# Nanobody substitutions against pyridoxamine 5'-phosphate oxidase

The target is pyridoxamine 5'-phosphate oxidase from Flavobacteriaceae, possibly a single domain of it. The site combines a helical face with a neighboring strand and loops.

Target sequence: MKDLEVQEQPVPFMVFAHWLHEHTSKSRSNYTGACVLSTVGMDGYPNARNVSIKLLEYPYLIFGTPTNSLKSIEIKASKKVALTFWWEESMRQIRIQGIASELDEETADFVFEKRNKGSQVVSLISEQGANLPSWEILQERYRVMFNELKDERIERPEHWKGFKVEPIRYEFMEFRKTRLHYRRVFHKKKDGWEMKMIQP

Starting nanobody: QVQLQESGGGLVEAGGSLRLSCLGSGLTSSLRLMGWFRQAPGKEREFVASINGPNGSTNYADSVKGRFTISRDNAKNTVYLQMSSLKPEDTAVYYCAGILSTFGAVWGQGTQVTVSS

Co-folded model of the target and the binder:
Amino acid sequence: MKDLEVQEQPVPFMVFAHWLHEHTSKSRSNYTGACVLSTVGMDGYPNARNVSIKLLEYPYLIFGTPTNSLKSIEIKASKKVALTFWWEESMRQIRIQGIASELDEETADFVFEKRNKGSQVVSLISEQGANLPSWEILQERYRVMFNELKDERIERPEHWKGFKVEPIRYEFMEFRKTRLHYRRVFHKKKDGWEMKMIQP
Amino acid sequence: QVQLQESGGGLVEAGGSLRLSCLGSGLTSSLRLMGWFRQAPGKEREFVASINGPNGSTNYADSVKGRFTISRDNAKNTVYLQMSSLKPEDTAVYYCAGILSTFGAVWGQGTQVTVSS
């Protein structure tokens, strides 16, 4: 694919937005903004898990998460993160390095409102990562709460917010049947970006 | 279907002011006007200013902080860029950008701003 090369110096945020749009259009998944978030672990190991990008606000990629989750604790200790997207339908990978910071209350409210009801209810009843003594008890709490709130607007709980990631590096990779994969790297400069093609 | 149209560009002396407008038209219920970028000849398109979400949070490039102000009129589907203390370095084509609810990016055709010394 050579369309982005026609643009002399594309804005990588807009390239990302375009690729995400195409992925969303082709995917049957409810997790179209899903990516692997990599953080620096408190124990010196890298940690990684899936999160979903729910909002784009230039220059930020935004996801929601509980404030006391392990990922939240790790980001508060070290703001440097990576995001990795793999989109098999379009044979594309995107790698981003960036600086994460906590959302303000208004943005967190907006992100929470966009979650489906089931996810909102889980945020109310579950402490992410905590010991679970009984699956059946949690299932019943979910069922009761969901039925009570299915027709109600749910306010964001105080223990749920999220992060905004400001990218400093983007890598866009297009996989080819020949294995000669097409790779572009964008590095943040003062008010712009430097693009380079790199070898597969 | 969705279109963005910039207006308000022109020739202005250094130190002067200019106000750009960007009007969204078409099926705009899924459109969020994001802000402004600019591109001088032979240079990369660069970020100028954004206005985010219903709360109207603003963000500015370092090169324009304190001189440019972005604002929005949701009833008119319009975003504005008030430029003051203009410098020759601000000479560029100014582009409005938007994001669709499906994350699609939309660009306007651009309006020329020329700042003479």
């Amino acid at each position: 694919m050579k369309d982005l090369e026609v643009q002399e110096q594309p804005v990588p945020f807009m390239v990302f937005a375009h690729w995400l749009h195409e992925h969303t259009s082709k995917s049957r998944s409810n997790y179209t903004g899903a990516c692997v978030l990599s953080t620096v672990g408190m124990d010196g190991y890298p940690n990684a898990r899936n999160v979903s990008i729910k909002l784009l606000e230039y220059p930020y990629l935004i996801f929601g998460t509980p404030t006391n989750s392990l990922k939240s604790i790790e980001i508060k200790a070290s703001k440097k993160v990576a995001l990795t997207f793999w989109w098999e339908e379009s044979m594309r990978q995107i790698r981003i390095q960036g600086i994460a910071s906590e959302l303000d209350e208004e943005t967190a409210d907006f992100v929470f409102e966009k979650r489906n009801k089931g996810s909102q209810v889980v945020s109310l009843i579950s402490e992410q990562g905590a010991n679970l003594p009984s699956w059946e008890i949690l299932q019943e709490r979910y069922r009761v709460m969901f039925n009570e709130l299915k027709d109600e607007r749910i306010e964001r709980p105080e223990h749920w917010k999220g992060f905004k990631v400001e990218p400093i590096r983007y890598e866009f990779m297009e996989f080819r049947k020949t294995r000669l994969h097409y790779r572009r790297v964008f590095h943040k400069k003062k008010d712009g970006w430097e693009m380079k093609m790199i070898q597969p | 279907q969705v279109q963005l149209q910039e207006s308000g560009g022109g020739l202005v002396e250094a130190g002067g002011s200019l106000r750009l407008s960007c009007l969204g038209s078409g099926l705009t219920s899924s459109l969020r006007l994001m802000g402004w970028f600019r591109q001088a000849p032979g240079k990369e398109r660069e970020f100028v200013a954004s206005i985010n979400g219903p709360n109207g949070s603003t963000n500015y490039a370092d090169s324009v902080k304190g001189r440019f102000t972005i604002s929005r009129d949701n009833a008119k589907n319009t975003v504005y860029l008030q430029m003051s203390s203009l410098k020759p370095e601000d000479t560029a084509v100014y582009y409005c950008a938007g994001i669709l609810s499906t994350f699609g990016a939309v660009w306007g055709q651009g309006t020329q701003v020329t700042v003479s010394s």

All structures and binding changes here come from a computational model of the interface, and none is measured. Numbering is sequential along each chain and follows no antibody scheme.

Initially, the binder's CDR3 lies against target Met14, Leu20, His21 and Leu56, its CDR2 meets Glu57 and Glu106, and its framework covers Val11 and Tyr58. Each variant is compared with the reference, the best design so far, beginning with the starting nanobody.

## 1. I99V, T102L and G104N

The model suggests that I99V, T102L and G104N leave affinity far lower than before. In the reference CDR3, Ile99 packs against target Met14, Thr102 hydrogen-bonds to target His21, and Gly104 grazes that histidine. Valine shortens the hydrophobic contact and leucine has no hydroxyl, but the variant has no reliable pose, and the individual effects cannot be separated.

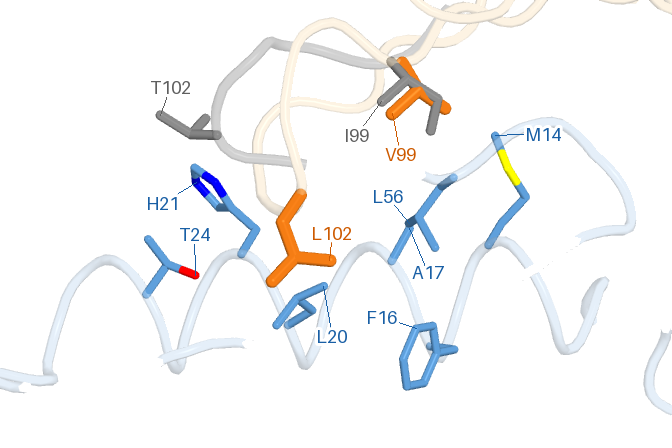
T102L and I99V laid onto the reference pose near target Met14 and His21, with old side chains gray, new ones orange and target residues blue. Each close-up shows one of several predicted models, with close polar atoms joined by dashes; the description keeps to bonds found in a majority of the models.

## 2. R32T, N52D and G53D

Predicted annotation for R32T, N52D and G53D: strongly affinity-reducing. The reference's Arg32, in CDR1, hydrogen-bonds to the backbone of target Leu56, while its Asn52 and Gly53 lie beside target Glu57. Placing aspartates next to that glutamate plausibly causes repulsion, though no dependable pose emerges to confirm it.

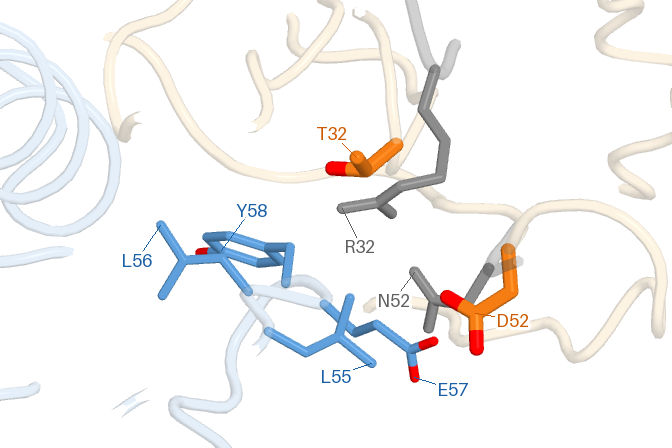
N52D and R32T laid onto the reference pose beside target Leu56 and Glu57.

## 3. N52Y, P54I and A105V

Computed for N52Y, P54I and A105V: much weaker binding. Binder Asn52 rests on target Glu57 and binder Ala105 on target Met14, while binder Pro54 has no consistent partner. Larger side chains may crowd the occupied positions, but the model cannot place this variant with confidence.

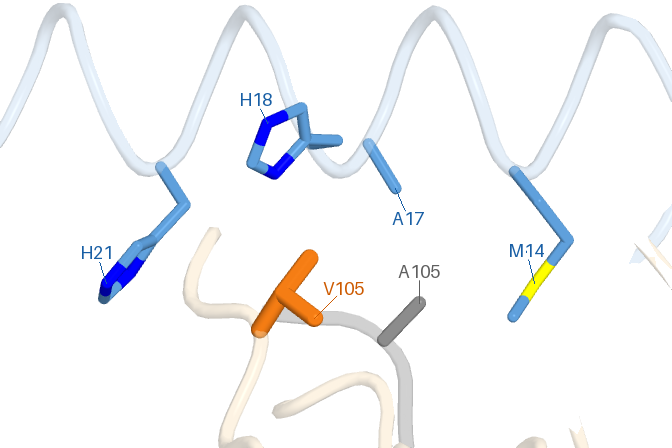
A105V near target Met14, Ala17 and His18.

## 4. R32F, I99T and F103L

Think of R32F, I99T and F103L as a large downgrade to predicted binding. The binder gives up the arginine that bonds to target Leu56, puts a polar group where Ile99 meets target Met14, and loses the Phe103 ring that lies on target Leu20, Lys54 and Leu56. Any of these could explain why no convincing pose forms.

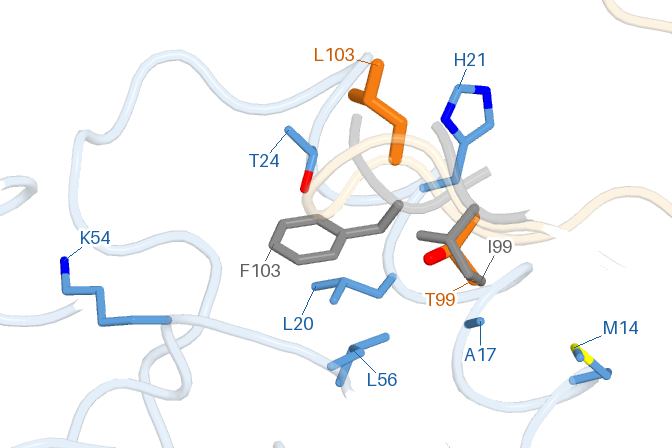
F103L and I99T near target Met14, Leu20 and Leu56.

## 5. F103S

Judged against the reference, F103S confers greatly diminished predicted binding. This substitution alone leaves the binder without a reliable pose. A small, polar serine cannot cover target Leu20, Leu56 and the aliphatic stem of Lys54, so the ring probably serves as a hydrophobic anchor.

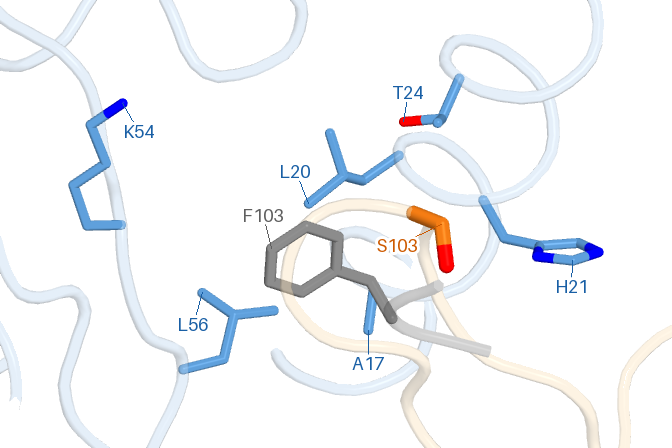
F103S beside target Leu20, Lys54 and Leu56.

## 6. G53H, T102D and F103L

The model suggests that G53H, T102D and F103L leave affinity far below the reference's. They add bulk near target Glu57, put a charge on the residue that bonds to target His21, and again remove the binder's Phe103 ring. The pose is unresolved, and leucine's own share of the loss remains unknown.

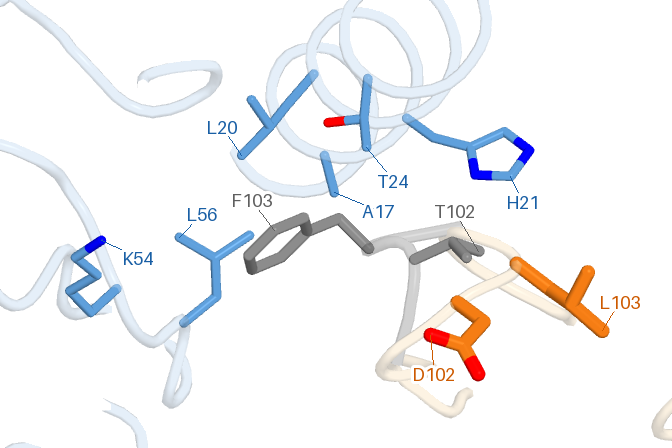
F103L and T102D laid onto the reference pose near target Leu20, His21 and Leu56.

## 7. N52T

Predicted annotation for N52T: affinity-reducing. Binder Asn52 packs against target Glu57, whereas the threonine variant has no trustworthy pose. Threonine is also polar but is shorter and branches near the backbone, so shape may matter here as well as polarity.

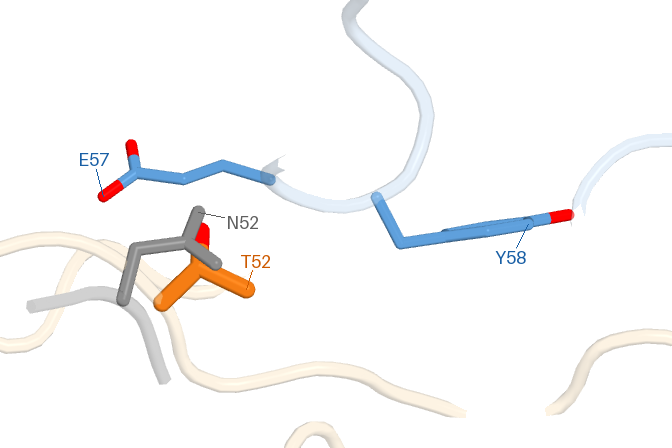
N52T beside target Glu57 and Tyr58.

## 8. F103W

Computed for F103W: weaker binding. Tryptophan keeps the phenylalanine's contacts with target Leu20, Lys54 and Leu56 and adds His21 and Leu55, so the contacts do not explain the decline. The larger indole may fit less comfortably even though it touches more of the target.

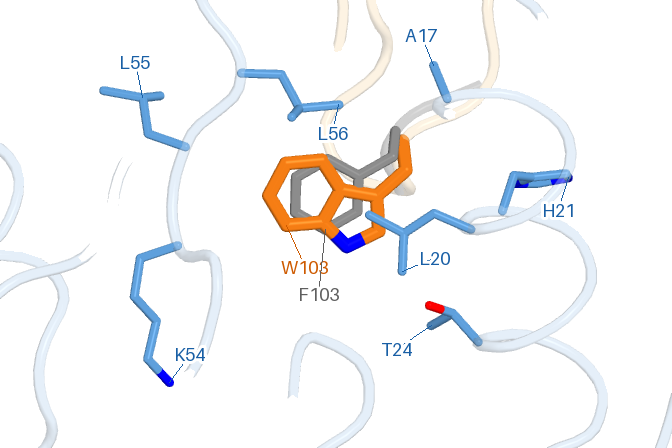
F103W among target Leu20, His21, Lys54, Leu55 and Leu56.

## 9. P54R, T102N and G104R

Think of P54R, T102N and G104R as an upgrade to predicted binding. Where proline had no steady partner, binder Arg54 forms salt bridges with target Glu57 and Glu106, hydrogen-bonds to Thr107, and packs against Thr107 and Phe110. Arginine suits such a patch because its charged tip pairs with acids while its long stem covers nonpolar surface.

Binder Asn102 keeps only the backbone hydrogen bond to target His21, and binder Arg104 now packs on that histidine. Elsewhere, binder Asn52 trades packing for a hydrogen bond to target Glu57, binder Ile99 reaches target Phe13, and binder Arg32 loses its bond to target Leu56. Arg54 looks like the main contributor, but it is not tested alone. All three substitutions carry forward as the new reference.

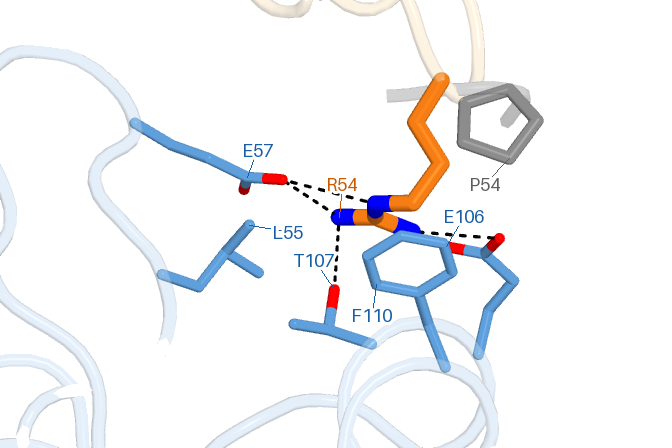
P54R among target Glu57, Glu106, Thr107 and Phe110.

## 10. R54T, G98E and I99V

Judged against the new reference, R54T, G98E and I99V confer sharply diminished predicted binding. Threonine cannot make binder Arg54's salt bridges, glutamate brings charge near target Met14, and valine trims the binder's Ile99, which covers target Phe13, Met14 and Ala17. With no settled pose, each remains only a possible cause.

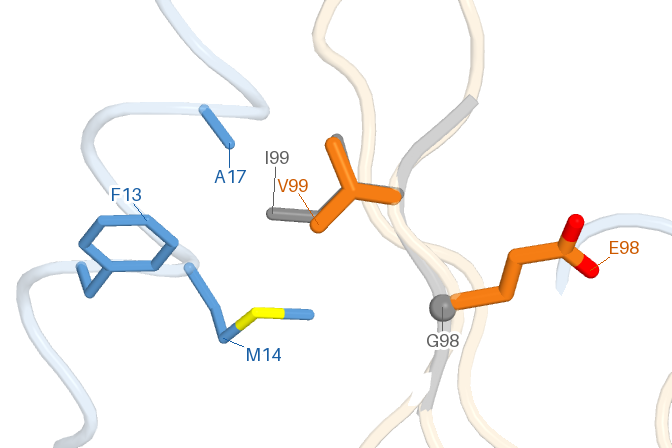
I99V and G98E laid onto the reference pose near target Phe13, Met14 and Ala17.

## 11. R54Y, F103I and R104H

The model suggests that R54Y, F103I and R104H leave affinity much lower than before. The binder loses its positive charge by target Glu57 and Glu106, changes a partner of His21, and gives up the ring that now lies on Leu20, His21, Thr24 and Leu56. No credible pose results, and the causes are again entangled.

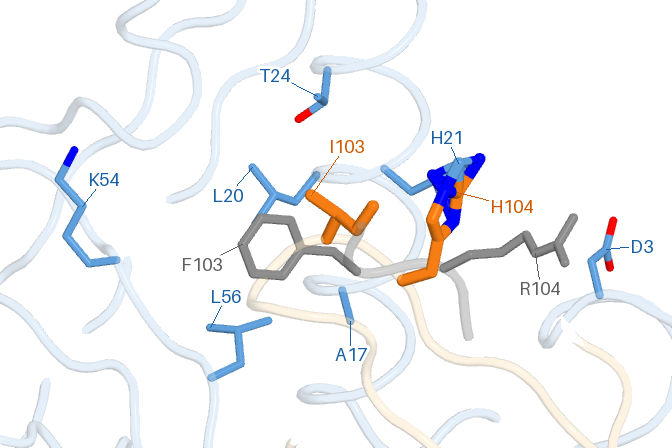
F103I and R104H near target Leu20, His21, Thr24 and Leu56.

## 12. A105F

Predicted annotation for A105F: affinity-reducing. The reference's Ala105 only brushes target Met14, while phenylalanine packs on Phe13, Met14 and Ala17. However, the pose shifts. Binder Arg54 loses its salt bridge to target Glu106, and framework Arg45 leaves target Pro10 and Val11. These losses appear to outweigh the gains, which include binder Arg32's restored bond to target Leu56.

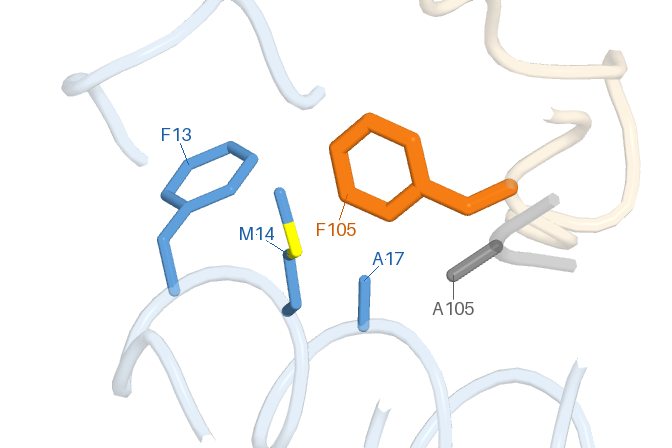
A105F against target Phe13, Met14 and Ala17.

## 13. R104L

Computed for R104L: tighter binding. Both arginine and leucine pack on target His21, so the contacts alone do not account for the gain. Leucine may cover the histidine ring without the cost of partly burying a charge. This variant becomes the reference, retaining Arg54 and Asn102.

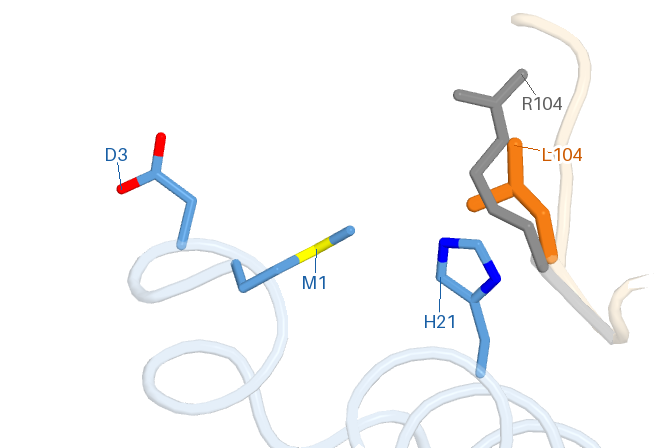
R104L with target Met1, Asp3 and His21.

## 14. R54H, L104S and A105I

Think of R54H, L104S and A105I as a major downgrade to predicted binding. Binder His54 packs on target Glu106, Thr107 and Phe110 but lacks arginine's salt bridges and hydrogen bond. Binder Ser104 still touches target His21, and binder Ile105 packs on target Met14 and Ala17, while framework Arg45 loses target Val11. The missing charge pairing is a likely cause, though it is not isolated.

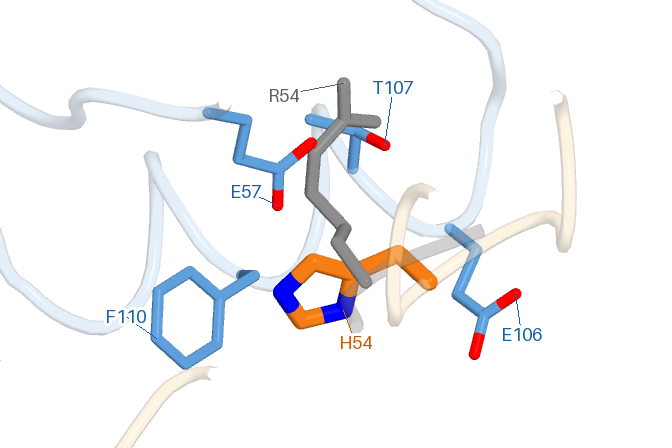
R54H near target Glu57, Glu106, Thr107 and Phe110, with the reference binder laid onto the new pose.

## 15. A97Y

Judged against the reference, A97Y confers diminished predicted binding. Alanine and tyrosine both pack on target Met14 from the base of CDR3, but with tyrosine the binder's Ile99 loses target Ala17. The ring finds no new partner and may nudge the loop away from the helix.

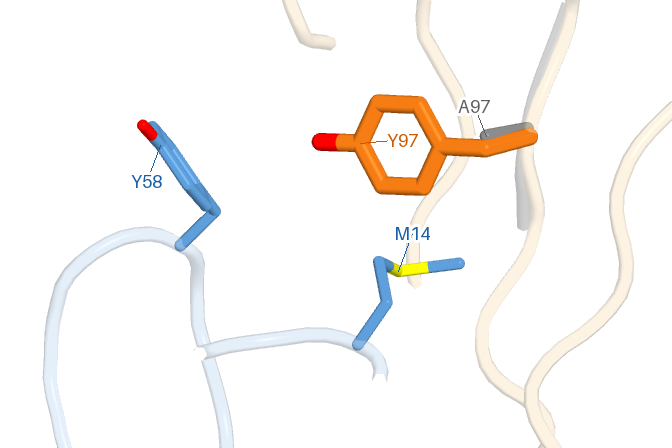
A97Y near target Met14 and Tyr58.

## 16. R54Y, G98L and L104R

The model suggests that R54Y, G98L and L104R leave affinity far lower than before. Binder Tyr54 hydrogen-bonds to target Glu57 and Thr107 and packs on Leu55 and Phe110, but it forms no salt bridge, and binder Asn55 loses its bond to target Glu106. Binder Leu98, like glycine, only skims target Met14. Arg104 still meets target His21 but undoes the substitution favored in variant 13, so the loss probably has several sources.

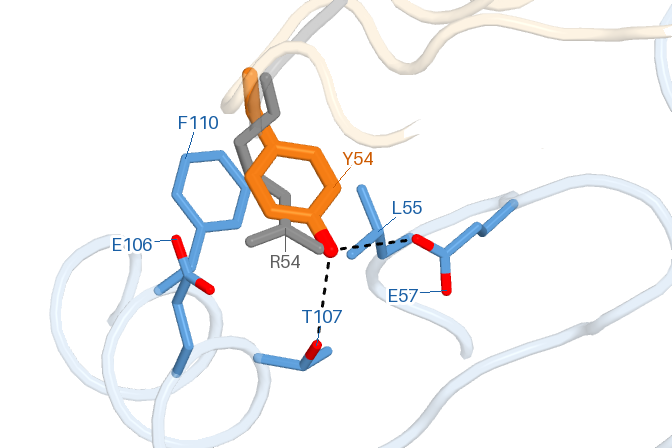
R54Y among target Leu55, Glu57, Glu106, Thr107 and Phe110.

## 17. I99E

Predicted annotation for I99E: strongly affinity-reducing. Binder Ile99 sits on target Phe13, Met14 and Ala17, and the glutamate variant has no reliable pose. This nonpolar surface offers a carboxylate little to replace the water it would shed, which likely explains the loss.

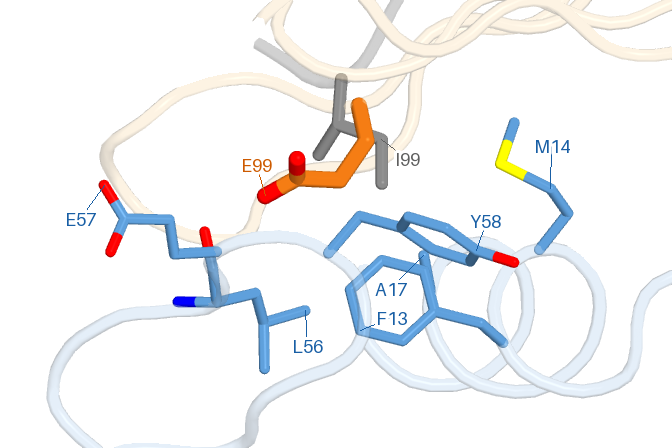
I99E near target Phe13, Met14 and Ala17.

## 18. F103G

Computed for F103G: far weaker binding. Glycine removes the side chain covering target Leu20, His21, Thr24 and Leu56, may loosen CDR3, and leaves no convincing pose. As with serine, the result suggests that the binder depends on filling this patch.

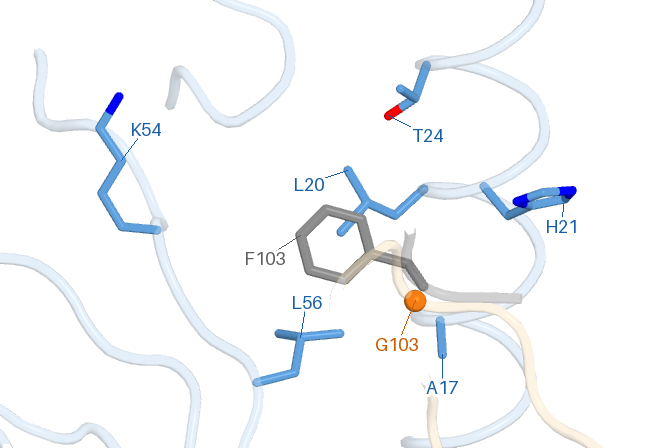
F103G beside target Leu20, His21, Thr24 and Leu56.

## The best design

Variant 13 is the best overall and differs from the start by P54R, T102N and G104L. Its predicted binding is far better than the starting nanobody's, although its modelled interface is only moderately confident.

Final nanobody: QVQLQESGGGLVEAGGSLRLSCLGSGLTSSLRLMGWFRQAPGKEREFVASINGRNGSTNYADSVKGRFTISRDNAKNTVYLQMSSLKPEDTAVYYCAGILSNFLAVWGQGTQVTVSS

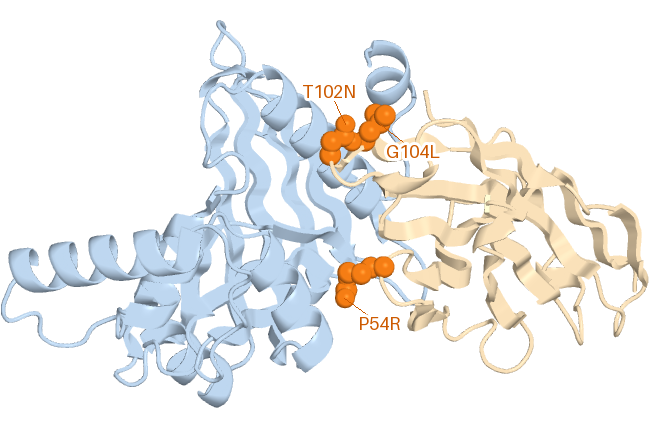
The final complex, with the target pale blue, the binder pale orange and the side chains that differ from the start as orange spheres.

## What this target wants

The predictions favor a hydrophobic CDR3 of closely fitted size. Binder position 103 prefers phenylalanine over target Leu20, His21, Thr24 and Leu56, with serine and glycine far worse and tryptophan also worse. Position 99 suits isoleucine against target Phe13, Met14 and Ala17. Beside target His21, position 104 prefers leucine to arginine, and Asn102 bonds through its backbone.

In CDR2, they favor arginine at binder position 54, pairing with target Glu57 and Glu106, although every change there comes with other substitutions. Binder Asn52 and Asn55 add hydrogen bonds to the same acids. The framework's Phe37, Arg45, Phe47 and Trp107, never varied, complete the packing around target Val11, Met14 and Tyr58.

The predictions disfavor an acid at binder position 99, threonine at 52, large aromatics at 97 or 105 and, less certainly, acids near target Glu57. Extra packing is a poor guide here, especially when it displaces contacts already in place.